# Nanobody mutations against a CHC2 zinc finger domain-containing protein

The surface this nanobody covers is a patch of strands, bordered by helices and loops, where hydrophobic side chains mix with charged ones. It belongs to a CHC2 zinc finger domain-containing protein from Echinicola, and the sequence shown may be a single domain. Every structure and outcome here is computed, and none rests on a binding measurement.

Target sequence: MNIKQASELSIIGFLEKLGIKPSKISGDSYFYHSPYRKENTPSFKVSASKNLWIDFGDNNYGGKVLDLVMKLKPGISVSDALHYIEDITGNSFSFHPQEPMEKEQDPK

Starting nanobody: QVQLQESGGGLVQAGGSLRLSCVASGRTNTLGRDVWFRQAPGKERKFVAAIEGYEIEYAESVKGRFTISRDNAKNTVHLQMNSLKPEDTAVYYCHSEDLLTDEEYWGKGTQVTVSS

The two are predicted to dock like this:
């Protein structure tokens, strides 16, 4: 997986795979409690159509899936973050056979 | 209201380096596509480099010589220009698009002159 592919991934879909559900859905806006900080008010918003998130409780910091992973795992390298995203989404772009998606053997 | 201010331009000999900065005062989020353009005298404005989060794009003429980066804490975009050539002589403009609001902003430009 490369950066461009990661940037196209749905933020809402990625959060769902992490078991994280919105607190409120209002039209295009999905509101969550921040996935990376503790708060009492759901200040983390995702725009479904723009595929962007913004955390109003974190100085309006925002981004896409890769930016979110960098917040969830402080200090992670971009390379390791892309591998983590592949593992969560079921996309296997491993250049190493250690964790190939051999599950792709299933008929499609 | 967002205002863009370029700095770091000047006169440099061919083969030299310059680092441009574009400070976005009044920016309230990190959701921007930031672009450097340049315009030589009598020529059309041309794309140089863009940064949008972790996505980076360069014009072919500057690949390997220029590096774009963003410091969100300082609301600043940089263009590191190495191995400068006389054909890099231009006014360099920063441009920013807010990806949430679709608002666009332009800086006033900074002159870069590369002498042979």
């Amino acid at each position: 997986m490369n950066i461009k592919q990661a940037s196209e991934l749905s933020i809402i879909g990625f959060l769902e795979k992490l078991g994280i559900k919105p607190s409120k859905i209002s039209g295009d806006s999905y509101f969550y409690h921040s996935p990376y900080r503790k708060e009492n008010t759901p200040s983390f918003k995702v725009s479904a159509s723009k595929n962007l998130w913004i955390d109003f409780g974190d100085n309006n910091y925002g981004g896409k899936v890769l930016d979110l992973v960098m917040k969830l795992k402080p200090g992670i390298s971009v390379s390791d973050a892309l591998h983590y995203i592949e593992d969560i989404t079921g996309n296997s772009f491993s250049f190493h056979p250690q964790e190939p998606m051999e599950k792709e053997q299933d008929p499609k | 209201q967002v205002q863009l201010q370029e700095s770091g331009g000047g006169l440099v000999q061919a083969g030299g380096s310059l680092r441009l900065s574009c400070v976005a005062s009044g920016r309230t989020n990190t959701l921007g596509r930031d672009v450097w353009f340049r315009q030589a005298p009598g020529k059309e404005r041309k794309f140089v480099a863009a940064i949008e989060g972790y996505e980076i794009e360069y014009a072919e003429s500057v690949k390997g010589r220029f590096t774009i980066s963003r410091d969100n804490a300082k609301n600043t975009v940089h263009l590191q220009m190495n191995s400068l050539k006389p054909e890099d002589t231009a006014v360099y403009y920063c441009h920013s698009e807010d990806l949430l609001t679709d608002e666009e902003y332009w800086g006033k430009g900074t002159q870069v002159t590369v002498s042979s």

Numbering runs sequentially along each chain and follows no antibody scheme. All mutations are in the binder. Each candidate is made from and compared with the template, the best design so far.

At the start, the binder's CDR1 loop lies against target I54 and the stretch from N60 to G63. CDR2 reaches target K64 and the helices, while D102 in CDR3 forms a salt bridge with target K50.

## E52W+L100D

What follows from putting tryptophan in CDR2 and aspartate in CDR3 together?

Prediction: The pair is predicted to weaken binding greatly. Binder position 52 trades its salt bridge with target K64 for packing on L52 and K64. Position 100 stops packing on target I54, gaining a salt bridge with K45 and a backbone hydrogen bond to K50. The new contacts apparently fail to repay the losses, though neither mutation can be blamed alone.

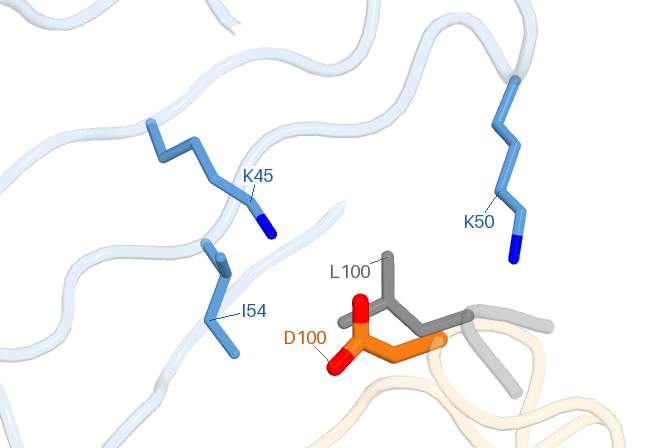
L100D beside target K45, K50 and I54, with the old side chain gray, the new one orange and target residues blue. These views use one predicted model apiece and draw its polar contacts as dashes; the discussion ignores those that don't recur across predictions.

## G53F

How does the design fare with phenylalanine replacing a CDR2 glycine?

Prediction: This candidate is a better predicted binder and becomes the template. The glycine has no steady target contact, whereas F53 packs on target L52, G63, K64 and D67. The ring probably fills unused space over the exposed glycine backbone and nearby side-chain carbons. Binder L31 loses its own contact with G63.

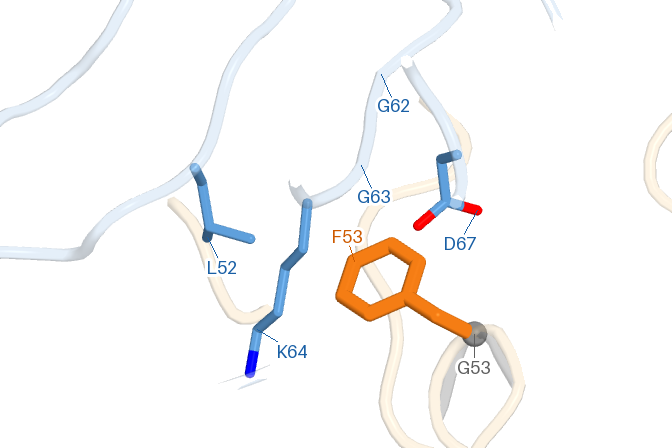
G53F with target L52, G63, K64 and D67.

## L31Y

What does tyrosine do in place of the CDR1 leucine?

Prediction: It makes a much poorer predicted binder. L31 packs on target I54 and G62, while Y31 keeps I54, leaves G62 and reaches L52 and N60. The pose shifts, bringing binder F53 onto target G62 and taking binder Y54 off target I3. The ring may be too bulky to sit here without displacing its neighbours.

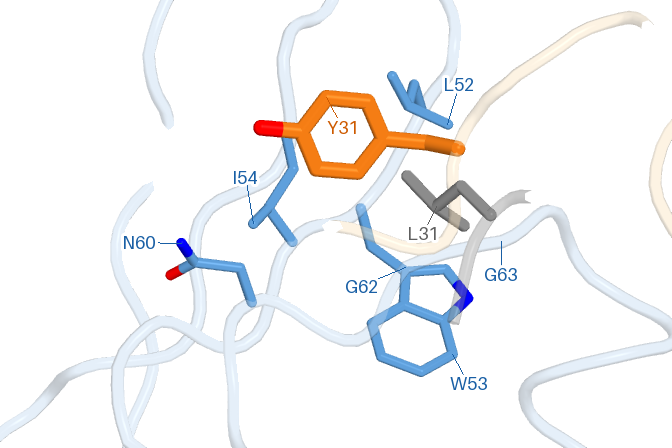
L31Y with target L52, I54, N60 and G62.

## L99R

How does arginine compare with leucine at position 99 of CDR3?

Prediction: Binding is predicted to weaken sharply. Either side chain only grazes target K50 and L52, but the candidate loses the salt bridge between binder E52 and target K64. An added positive charge may be unwelcome near these lysines, although the local contacts do not explain so large a drop.

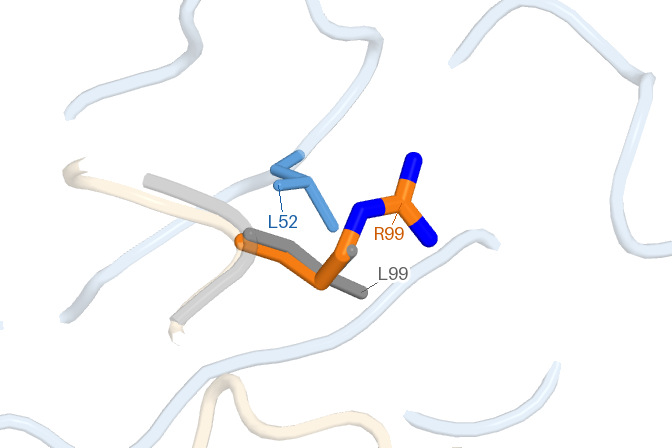
L99R beside target L52.

## L100I

What happens when a CDR3 leucine becomes its isomer, isoleucine?

Prediction: The result is a poorer predicted binder. In the template, L100 brushes target K50, L52 and I54, and I100 no longer reaches I54. Branching closer to the backbone may shorten its reach, but such faint contacts offer only a weak explanation.

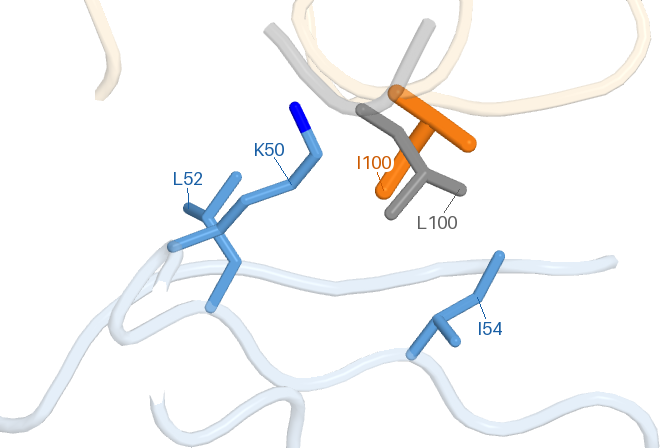
L100I with target K50, L52 and I54.

## E52S+F53L

What is the effect of serine and leucine at these adjacent CDR2 positions?

Prediction: Together they are predicted to weaken binding greatly. No reliable pose emerges, so the new contacts are unknown. Serine cannot make the salt bridge of binder E52 with target K64, and leucine lacks the flat face that F53 lays over target L52, G63, K64 and D67. Either change could be responsible, or both.

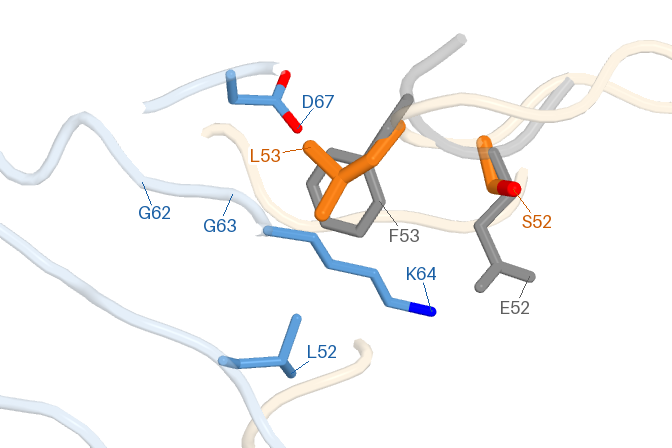
E52S+F53L laid onto the template's pose, with target L52, G63, K64 and D67.

## F53H

How does histidine serve at CDR2 position 53?

Prediction: This is a far poorer predicted binder. H53 packs only on target D67, giving up the phenylalanine's contacts with L52, G63 and K64. Aromaticity alone seems insufficient, as the smaller, more polar ring covers less of the patch.

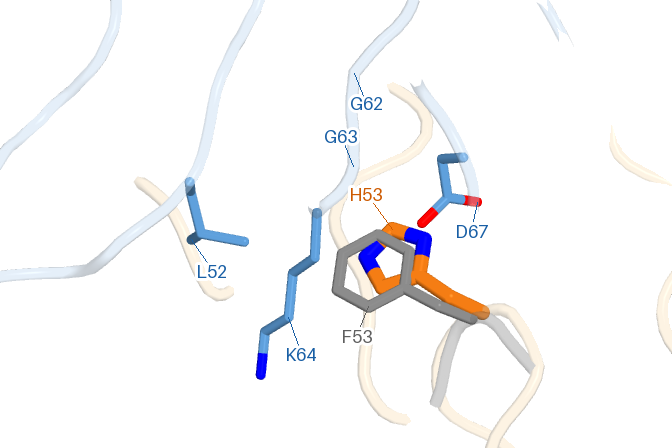
F53H with target L52, G63, K64 and D67.

## L31V

What comes of shortening the CDR1 leucine to valine?

Prediction: The mutation is predicted to weaken binding. V31 keeps target G62 but packs on L52 in place of I54, and binder E55 gains a salt bridge with target K64. Valine may be too short to span I54 and G62 as leucine does.

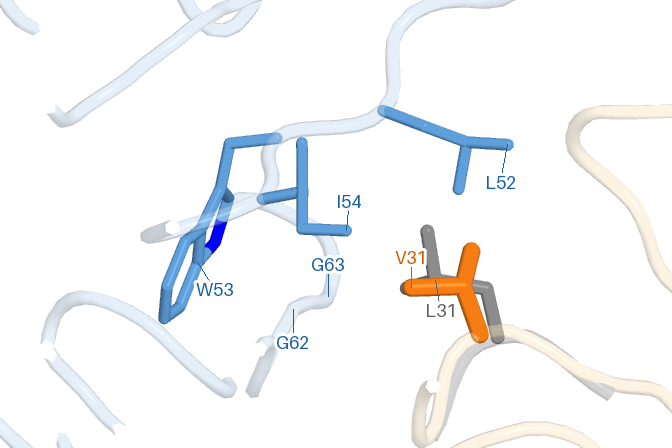
L31V with target L52, I54 and G62.

## L99Y

What does an aromatic side chain do at CDR3 position 99?

Prediction: Tyrosine gives a poorer predicted binder. Where leucine makes only glancing contact, Y99 packs on target L52 and forms a backbone hydrogen bond to K50. However, the pose shifts, and binder T30 loses both its packing on target Y61 and its hydrogen bond to the G62 backbone. The local gain seems to come at the expense of CDR1.

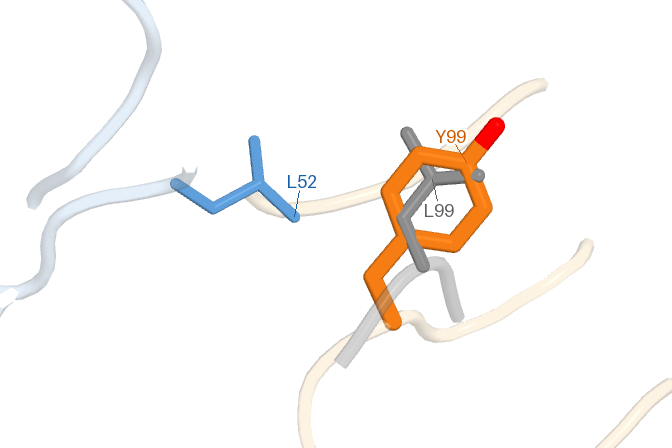
L99Y beside target L52.

## T28A

How does the design respond to alanine in place of this CDR1 threonine?

Prediction: Binding is predicted to weaken. A28 keeps the backbone hydrogen bond that T28 makes to target N60, so the contacts do not account for the result. Threonine may help shape the loop.

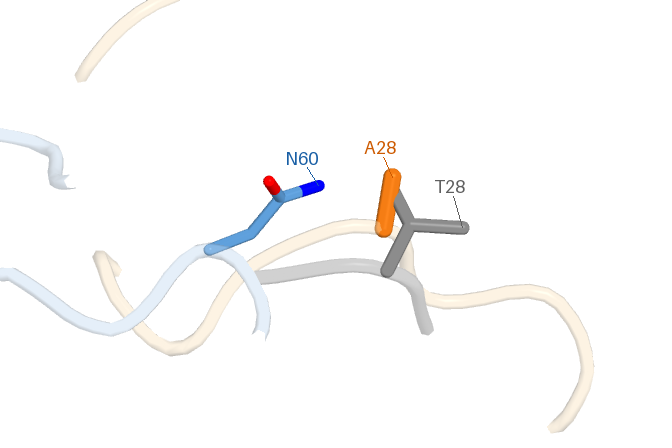
T28A beside target N60.

## F53R

What happens with arginine at CDR2 position 53?

Prediction: The candidate is a much poorer predicted binder, and it has no dependable pose. Arginine could in principle pair with target D67, but it would bring positive charge near K64 and remove the ring that packs on L52 and G63. As with histidine, a polar replacement appears ill suited to this patch.

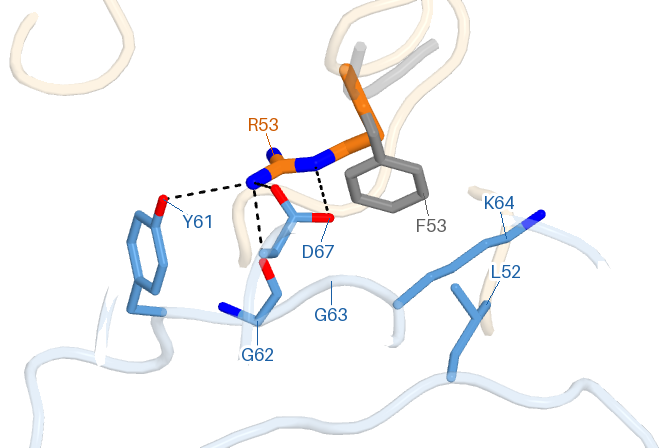
F53R with target L52, G63, K64 and D67.

## L31R

How does arginine fare at CDR1 position 31?

Prediction: It is predicted to weaken binding severely, and the complex cannot be modelled with confidence. Target I54 and G62, where the leucine packs, offer no countercharge. Taken with tyrosine and valine, this suggests a site that selects for both size and hydrophobicity.

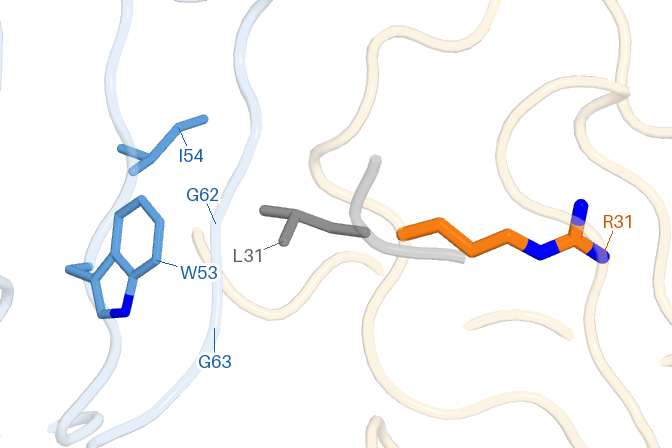
L31R with target I54, G62 and G63.

## T30N+E57D

What results from asparagine in CDR1 combined with a shorter acid in CDR2?

Prediction: The pair is predicted to strengthen binding, and both mutations enter the template. Like threonine, N30 packs on target Y61 and hydrogen bonds to the G62 backbone. Neither E57 nor D57 has a steady target contact at this stage. The new feature is binder framework residue F47 packing on P107 in the target's C-terminal tail. That may contribute, but the gain cannot be assigned to either mutation.

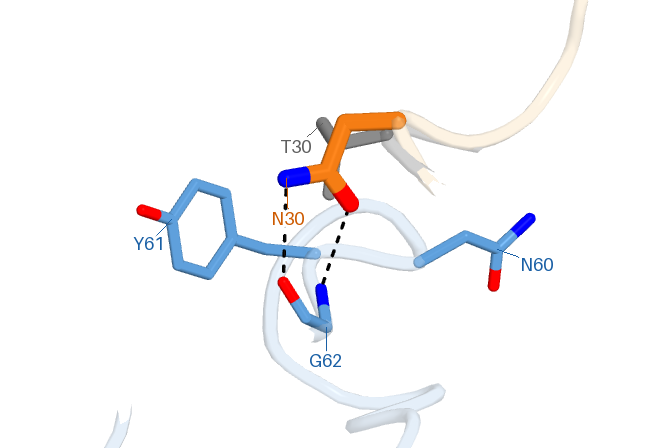
T30N with target N60, Y61 and G62.

## G32F

What does phenylalanine do in place of a CDR1 glycine?

Prediction: It yields a better predicted binder, which becomes the template. Neither residue makes steady contact with the target, but binder N29 now packs on target N60. The benefit is presumably indirect, perhaps because replacing a flexible glycine steadies the loop.

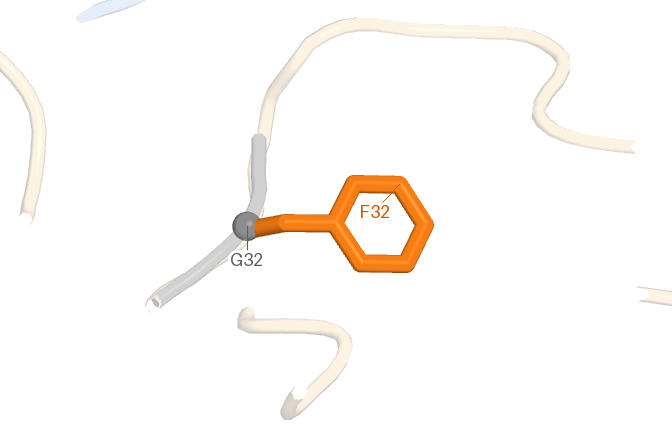
G32F, with no target residue close enough to be drawn.

## Y54F

What is the effect of removing the hydroxyl from this CDR2 tyrosine?

Prediction: Predicted binding is about the same, and the template keeps tyrosine. Both rings pack on target I3, L66, D67, M70 and V78, suggesting that this mostly hydrophobic site has little need of the hydroxyl. Elsewhere, binder F47 loses a backbone hydrogen bond with target E104. Binder R33 also leaves target K108, which removes both packing and a close pairing of like charges.

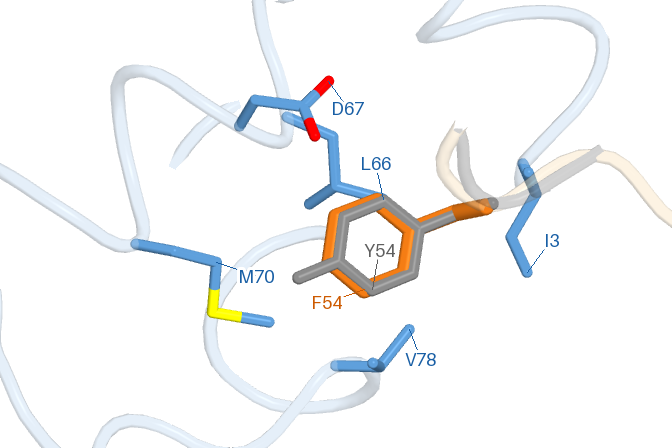
Y54F with target I3, L66, D67, M70 and V78.

## R33H+Y58Q

How do histidine in CDR1 and glutamine in CDR2 perform together?

Prediction: They make a poorer predicted binder. R33 forms a salt bridge with target D106 and packs on K108 despite their like charges, while Y58 just grazes target K103. Neither replacement holds a steady contact. Binder L99 gains packing on target L52, but binder F47 loses its backbone hydrogen bond with target E104 and its packing on E104 and Q105. A looser hold on the tail is a plausible cause, though the mutations' separate effects are unknown.

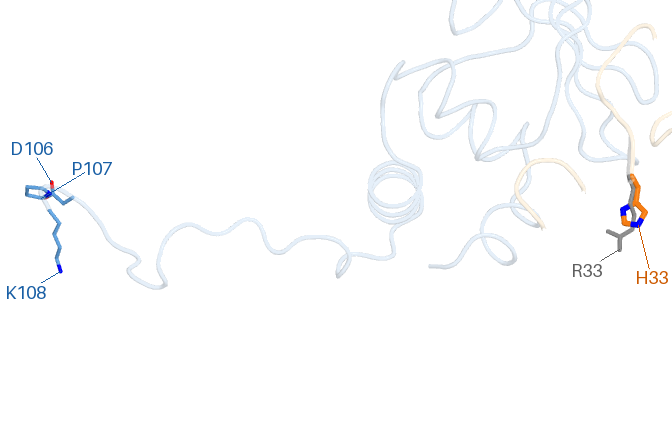
R33H with target D106, P107 and K108.

## The resulting design

The best design overall carries T30N+G32F+G53F+E57D. It is a far better predicted binder than the starting nanobody, and its interface is modelled with confidence.

Final nanobody: QVQLQESGGGLVQAGGSLRLSCVASGRTNNLFRDVWFRQAPGKERKFVAAIEFYEIDYAESVKGRFTISRDNAKNTVHLQMNSLKPEDTAVYYCHSEDLLTDEEYWGKGTQVTVSS

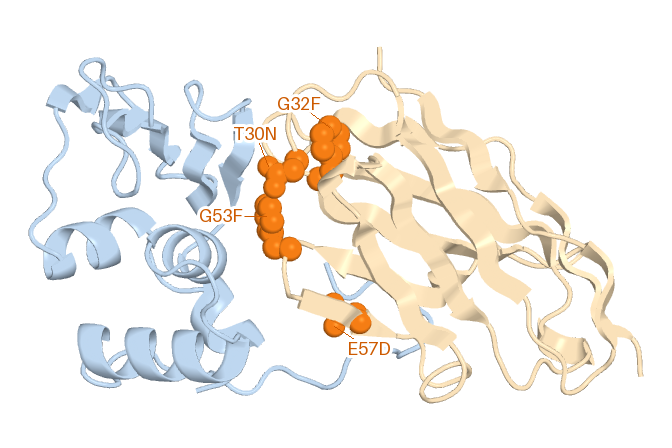
The whole final complex, with the target pale blue, the binder pale orange and side chains that differ from the start as orange spheres.

## What this target wants from a binder

The predictions favor adjacent aromatic rings in CDR2. Binder position 53 does best with phenylalanine over target L52, G63, K64 and D67, and poorly with histidine or arginine. Position 54 accepts tyrosine or phenylalanine against the helices.

In CDR1, they favor leucine at 31 against target I54 and G62, over a bulkier, shorter or charged residue. Threonine is preferred to alanine at 28, and phenylalanine to glycine at 32. Position 30 needs to keep its hold on target Y61 and G62, which a small polar side chain appears able to do.

Acidic binder residues complement the target's lysines in the final model: E52 pairs with K64 and K108, E55 with K4, K64 and K108, D57 with K4, and D102 with K50. Binder R33 and F47 engage the target's tail. None of these positions is mutated alone, so their individual worth is less certain.

Finally, the predictions favor keeping the CDR3 leucines at 99 and 100, light as their contacts are. They argue against arginine at 31, 53 or 99, and against large side chains that gain local contacts while shifting the rest of the interface.